# Mutating a minibinder against a Clostridioides transcriptional regulator

The target is a helix-turn-helix transcriptional regulator from Clostridioides.

Target sequence: MNLDRLKELRESRGYTQQMLSTYINMSTSTYNDKEKGKTSFKIEELEKIAKLLKFTKEEIFELLDLD

Starting binder: SWADKLSKQEAKSELRKGADAIKKGGKRSEEIISRLRKVFKKYNLSDRRLEKLVEKLRKANDEEIDEIVSLFVFVLGGSEVLRDILVEVKKAVN

Here is the predicted structure of the unmutated complex.
Amino acid sequence: MNLDRLKELRESRGYTQQMLSTYINMSTSTYNDKEKGKTSFKIEELEKIAKLLKFTKEEIFELLDLD
Amino acid sequence: SWADKLSKQEAKSELRKGADAIKKGGKRSEEIISRLRKVFKKYNLSDRRLEKLVEKLRKANDEEIDEIVSLFVFVLGGSEVLRDILVEVKKAVN
């Protein structure tokens, strides 16, 4: 997954890492490690992020490096 | 439609069948790609994006395919795009 693009989409929509980590029930430190690619997101965590950020079809293609 | 009634897990399973067939190549893969090209055109998604998706699926391991499929279902769930993709994959795999 394109984690740089994930960060851009989060920031452009006004969400801090703390807001996302609270929403998906993890520490902000743990979220930061995942967004940096140090550890991987679980599928259920990606589901919550996708629901919160309401990704468009264009954005899914960007996140998969299909642009 | 039939696709509108699928659970997220059922939708992932159907998309996984399509991805596996694309990865194998051959006639079934070309039929799926041809059908998906029509869906992509309907929703103004370029042929280049479809070509990149096919290439990505063919290079991917099982975990990477599951990630791709999960993102499609959870991001596009309830959309006409995902519905049409599911319908065309179902037709080609069955």

All structures and binding effects described here are computed predictions, not measurements.

## Lys56→Asp

Problem: The starting binder is the first template. Its Lys56, in helix 3, touches target Leu64 and hydrogen-bonds to that residue's backbone. What does aspartate do here?

Solution: Predicted affinity falls, and the mutant cannot be placed reliably on the target. Aspartate's short side chain cannot donate that hydrogen bond, which may explain the loss.

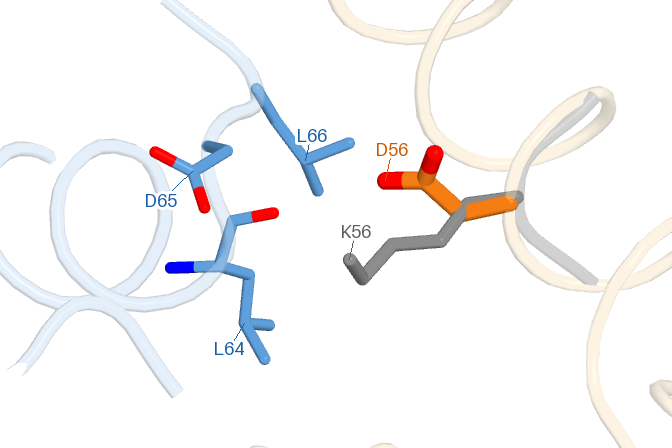
Lys56→Asp overlaid on the template's pose near target Leu64, Asp65 and Leu66, with the old side chain gray, the new one orange and target residues blue. Each close-up shows one of several predicted models, with close polar atoms joined by dashes; the description keeps to bonds found in a majority of the models.

## Leu45→Val and Phe74→Leu

Problem: The binder's loop residue Leu45 rests on target Phe61, and Phe74 in helix 4 on target Glu47. How do smaller hydrophobic residues fare?

Solution: The pair is predicted to be tolerated but is not kept. Val45 has no consistent contact, while Leu74 touches target Glu47, Ala50 and Lys51. The effects may be small or may cancel.

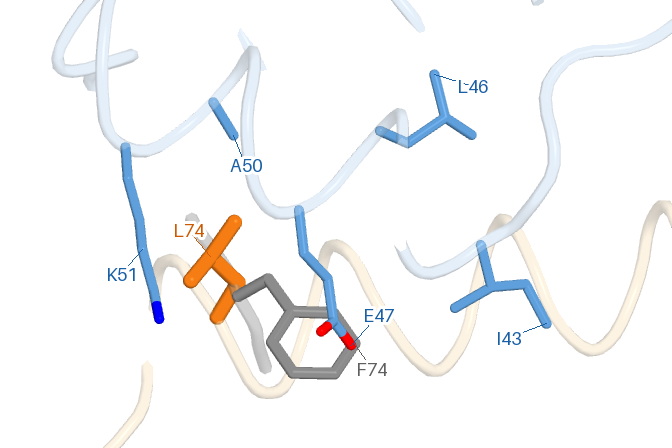
Phe74→Leu beside target Glu47, Ala50 and Lys51.

## Leu53→Phe

Problem: Binder Leu53, in helix 3, lies against target Leu66. What if it becomes aromatic?

Solution: The mutation is predicted to be damaging. No dependable binding arrangement emerges, perhaps because the rigid ring fits poorly in leucine's space.

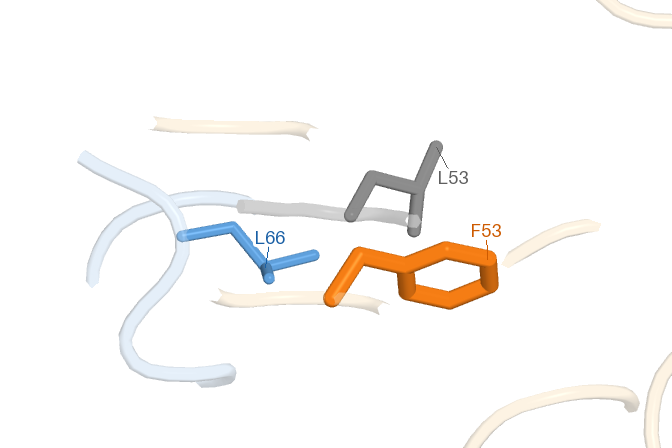
Leu53→Phe beside target Leu66.

## Phe72→Trp

Problem: Binder Phe72, in helix 4, meets target Leu64. What does a larger ring do?

Solution: It is predicted to diminish binding, and the complex's geometry becomes uncertain. Tryptophan may be too bulky for this hydrophobic patch.

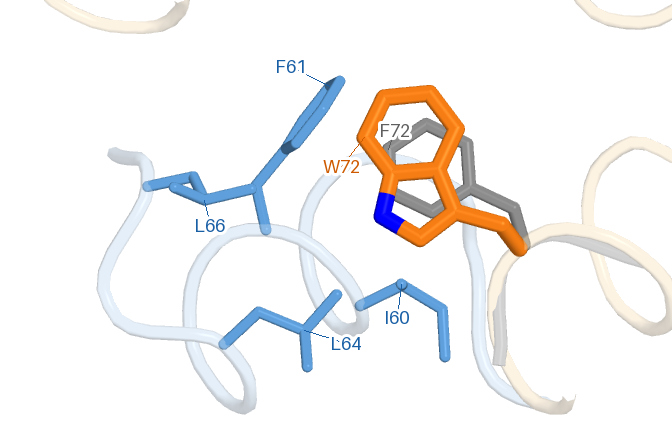
Phe72→Trp among target Ile60, Phe61, Leu64 and Leu66.

## Glu67→Trp and Phe74→Met

Problem: In binder helix 4, Glu67 touches target Met1 and Leu46, and Phe74 touches target Glu47. What follows from tryptophan and methionine?

Solution: Predicted affinity holds steady, and the template stays. Trp67 adds target Ile43, Met74 adds target Lys51, and binder Val75 reaches target Thr56. Extra contacts alone evidently need not help.

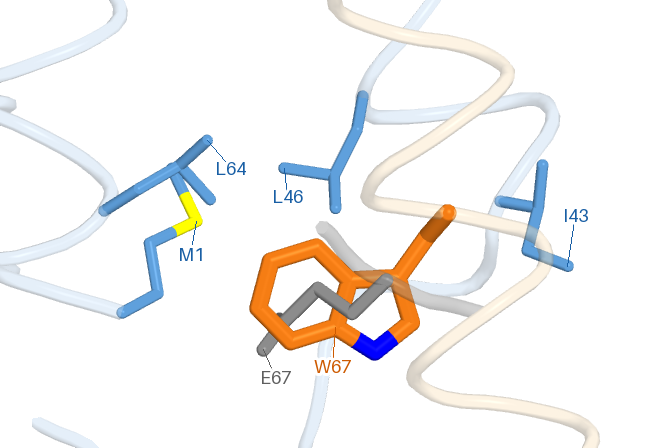
Glu67→Trp near target Met1, Ile43 and Leu46.

## Ile68→Leu and Phe72→Leu

Problem: Ile68 and Phe72 of binder helix 4 both contact target Leu64. What happens with leucine at each?

Solution: The mutations are predicted to be tolerated, leaving the template as it is. Leu68 keeps its contact, Leu72 only grazes target Phe61, Leu64 and Leu66, and binder Leu71 shifts from target Ile60 to Leu46. Position 72 may accept shrinking more readily than growth.

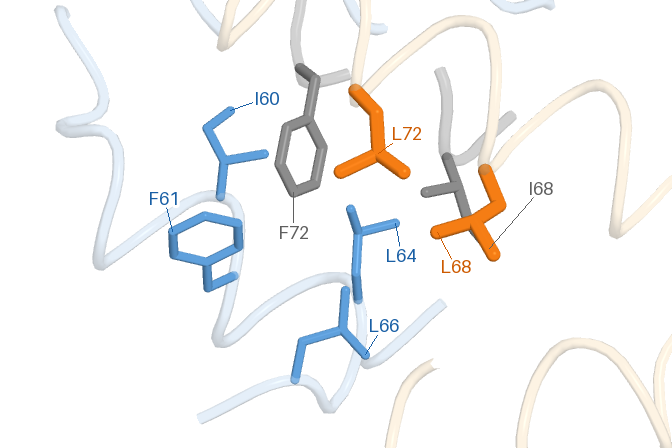
Ile68→Leu and Phe72→Leu near target Ile60, Phe61, Leu64 and Leu66.

## Lys56→Met

Problem: Binder Lys56 both leans on target Leu64 and hydrogen-bonds to its backbone. How does methionine, of similar length, compare?

Solution: Predicted affinity falls, with no trustworthy placement of the binder. Since aspartate also does worse, lysine's amino group probably matters beyond its hydrocarbon stem.

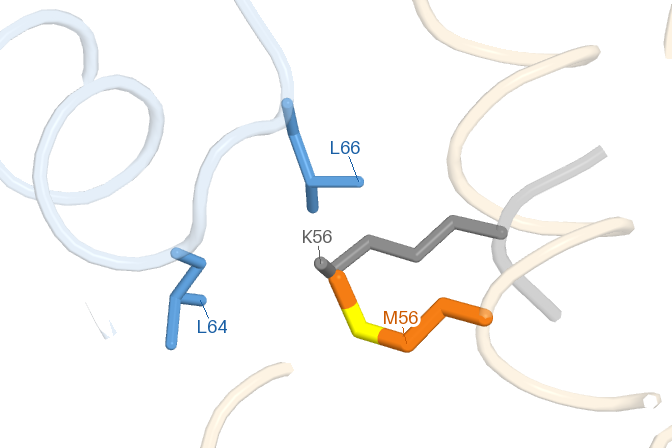
Lys56→Met beside target Leu64 and Leu66.

## Lys52→Val and Glu67→His

Problem: Lys52 in binder helix 3 touches target Leu66 and hydrogen-bonds to the backbone of target Asp67. Binder Glu67 meets target Met1 and Leu46. What do valine and histidine do?

Solution: Together they are predicted to be damaging, and the binding mode is unresolved. Valine cannot supply lysine's hydrogen bond, a plausible cause, although histidine may contribute.

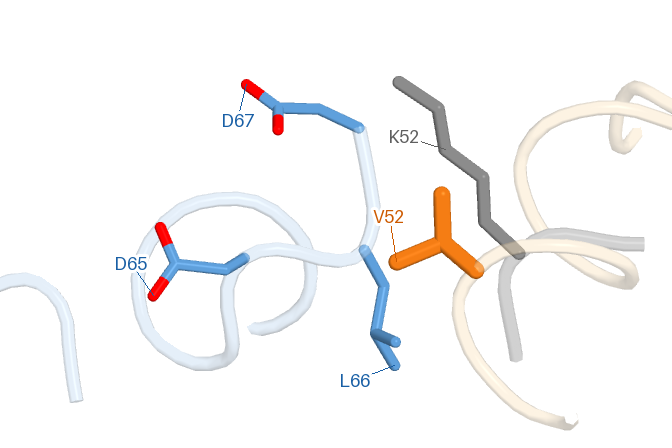
Lys52→Val near target Asp65, Leu66 and Asp67.

## Phe74→Gln

Problem: The ring of binder Phe74 lies on target Glu47. What does a polar amide do there?

Solution: Predicted affinity rises sharply, and this mutant becomes the template. Gln74 still touches target Glu47, now joined by binder Ser70, while binder Leu71 trades target Leu64 for Leu46. Glutamine probably suits a charged neighbor better than phenylalanine, leucine or methionine, though it forms no modelled hydrogen bond with the target.

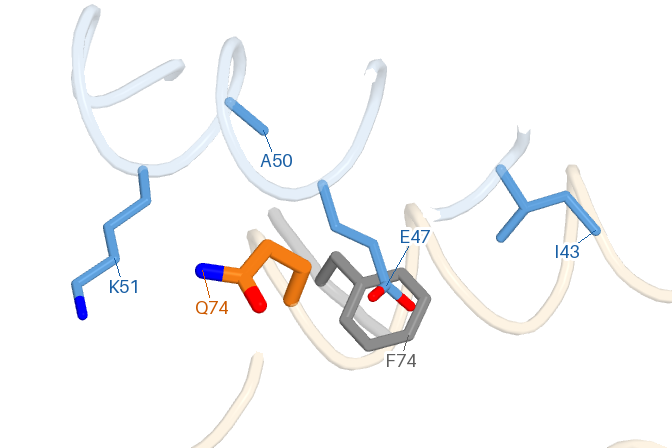
Phe74→Gln near target Ile43, Glu47, Ala50 and Lys51.

## Gln74→Trp

Problem: Binder Gln74 contacts target Glu47. How does tryptophan compare?

Solution: It is predicted to diminish binding greatly. Trp74 touches target Glu47 and Lys51, and binder Leu71 returns from target Leu46 to Leu64. A large ring may shield these charges from water without compensating them.

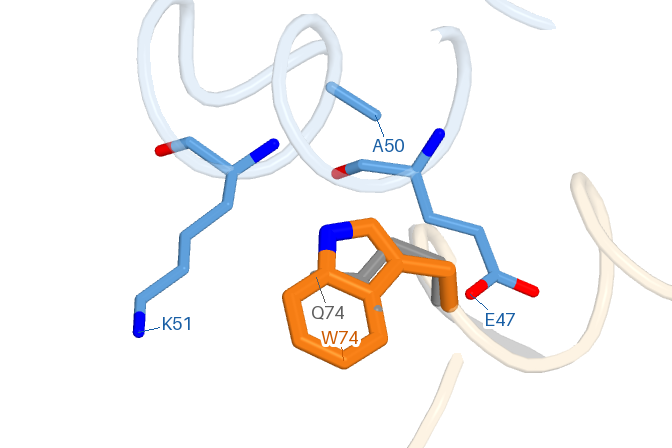
Gln74→Trp beside target Glu47, Ala50 and Lys51.

## Ser70→Ala

Problem: Ser70, in the template's helix 4, touches and hydrogen-bonds to target Glu47. What does removing its hydroxyl do?

Solution: The mutation is predicted to be advantageous and joins the template. Ala70 keeps the contact without the hydrogen bond. The contacts do not explain the gain, but alanine's stronger preference for helices might.

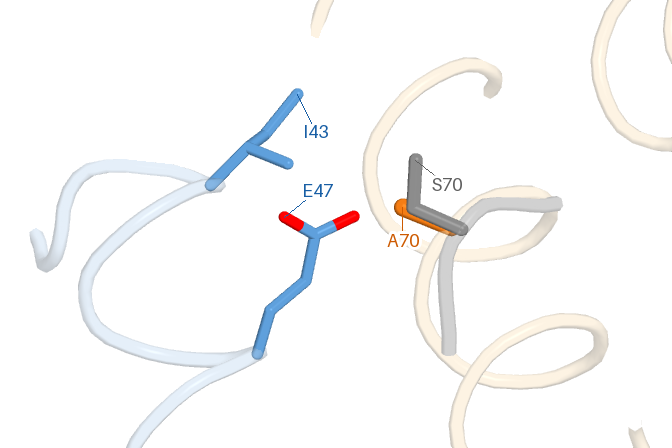
Ser70→Ala beside target Ile43 and Glu47.

## Val75→Trp

Problem: Val75 of binder helix 4 sits against target Phe55, Thr56 and Ile60. What happens with a much larger side chain?

Solution: Predicted affinity falls steeply. Trp75 reaches target Met1, Leu46, Ala50, Ile60 and Leu63. However, binder Phe40 and Arg49 lose target Phe61, and binder Lys12 loses its salt bridge to target Glu47. The bulk probably wedges the interface out of alignment.

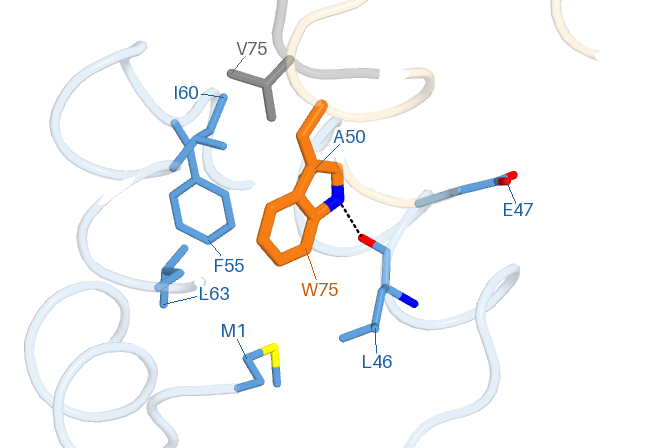
Val75→Trp among target Met1, Leu46, Ala50, Phe55, Ile60 and Leu63.

## Leu45→Phe and Gln74→Phe

Problem: Binder Leu45 touches target Phe61, and binder Gln74 touches target Glu47. What if both become phenylalanine?

Solution: This is predicted to be damaging. Both keep their partners, while binder Ala70 moves from target Glu47 to Ile43 and binder Glu67 gains a hydrogen bond to the backbone of target Met1. Losing glutamine is the likely cause, given its earlier effect alone; the role of Phe45 is unclear.

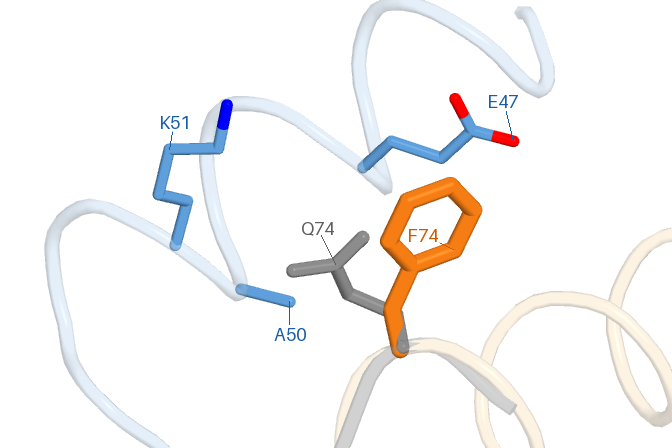
Gln74→Phe beside target Glu47, Ala50 and Lys51.

## Leu45→Val and Glu67→Ile

Problem: In the template, Leu45 meets target Phe61 and Glu67 meets target Leu46. How do valine and isoleucine fare?

Solution: They are predicted to boost binding, and both enter the template. Val45 touches target Lys57 and Phe61, and Ile67 touches target Ile43 and Leu46. Binder Lys52 and Lys56 add packing against target Asp67 and Leu66, respectively. Isoleucine plausibly suits its hydrophobic neighbors better than glutamate does, but neither mutation is tested alone.

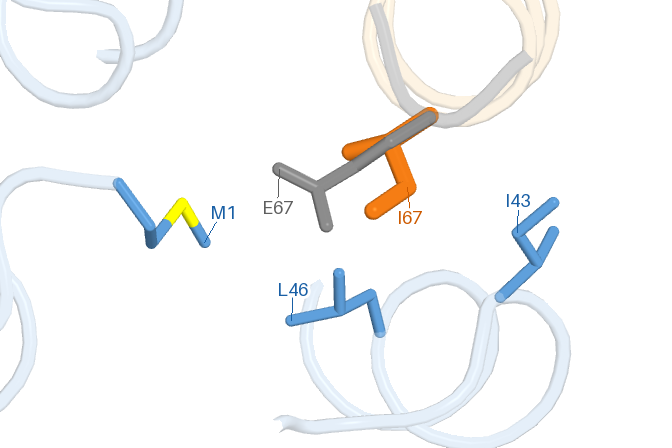
Glu67→Ile near target Met1, Ile43 and Leu46.

## Lys8→Phe and Ile67→Gln

Problem: Lys8 in binder helix 1 forms a salt bridge with target Glu47, while binder Ile67 covers target Ile43 and Leu46. What do phenylalanine and glutamine do?

Solution: Predicted affinity falls. Phe8 finds no lasting partner. Gln67 keeps target Leu46 and hydrogen-bonds to the backbone of target Phe41, but leaves Ile43. The lost salt bridge, the reduced hydrophobic contact or both may be responsible.

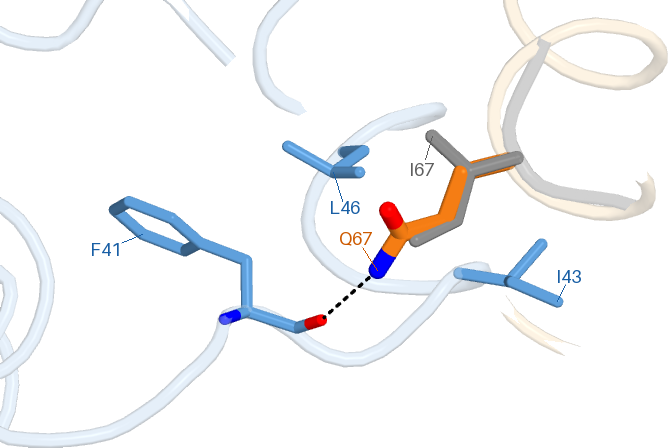
Ile67→Gln near target Phe41, Ile43 and Leu46.

## Tyr43→His

Problem: Tyr43 in binder helix 2 hydrogen-bonds through its backbone to target Lys57. What does histidine change?

Solution: It is predicted to be tolerated and is not carried forward. His43 makes the same bond, presumably because a backbone interaction depends little on the side chain.

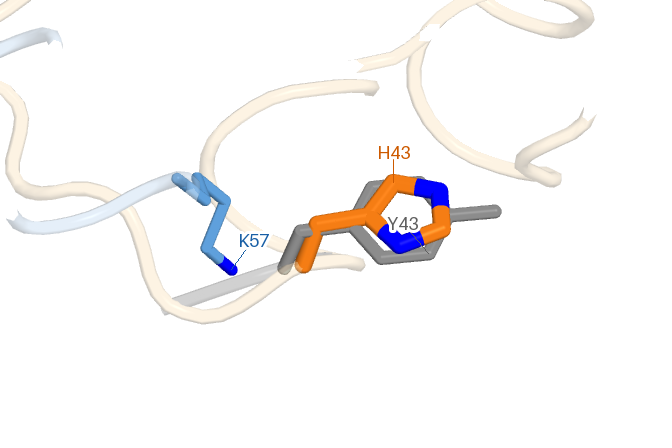
Tyr43→His beside target Lys57.

## What the predictions favor

The best design carries Leu45→Val, Glu67→Ile, Ser70→Ala and Phe74→Gln. It has a confidently modelled interface and is predicted to bind far better than the starting binder.

Final sequence: SWADKLSKQEAKSELRKGADAIKKGGKRSEEIISRLRKVFKKYNVSDRRLEKLVEKLRKANDEEIDIIVALFVQVLGGSEVLRDILVEVKKAVN

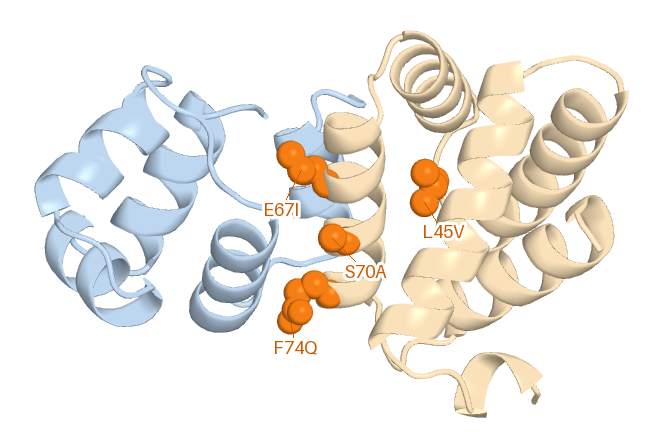
The whole final complex, with the target pale blue, the binder pale orange and side chains that differ from the start as orange spheres.

The predictions favor a hydrophobic face on binder helix 4, where Ile67, Ile68, Leu71, Phe72 and Val75 cover target Ile43, Leu46, Phe55, Ile60, Phe61 and Leu64. Beside target Glu47, they favor polar Gln74 and small Ala70, with binder Lys8 and Lys12 supplying salt bridges.

On helix 3, they favor lysines at 52 and 56, which hydrogen-bond to the backbone near the target's C-terminus, and Leu53 against target Leu66. Binder Phe40, Val45 and Arg49 gather around target Phe61, and Arg49 also pairs with target Glu58.

They disfavor replacing Lys56, enlarging positions 53, 72 or 75 with bulky rings, and putting an aromatic residue at 74. Matching the size and polarity of each site appears to matter more than adding contacts.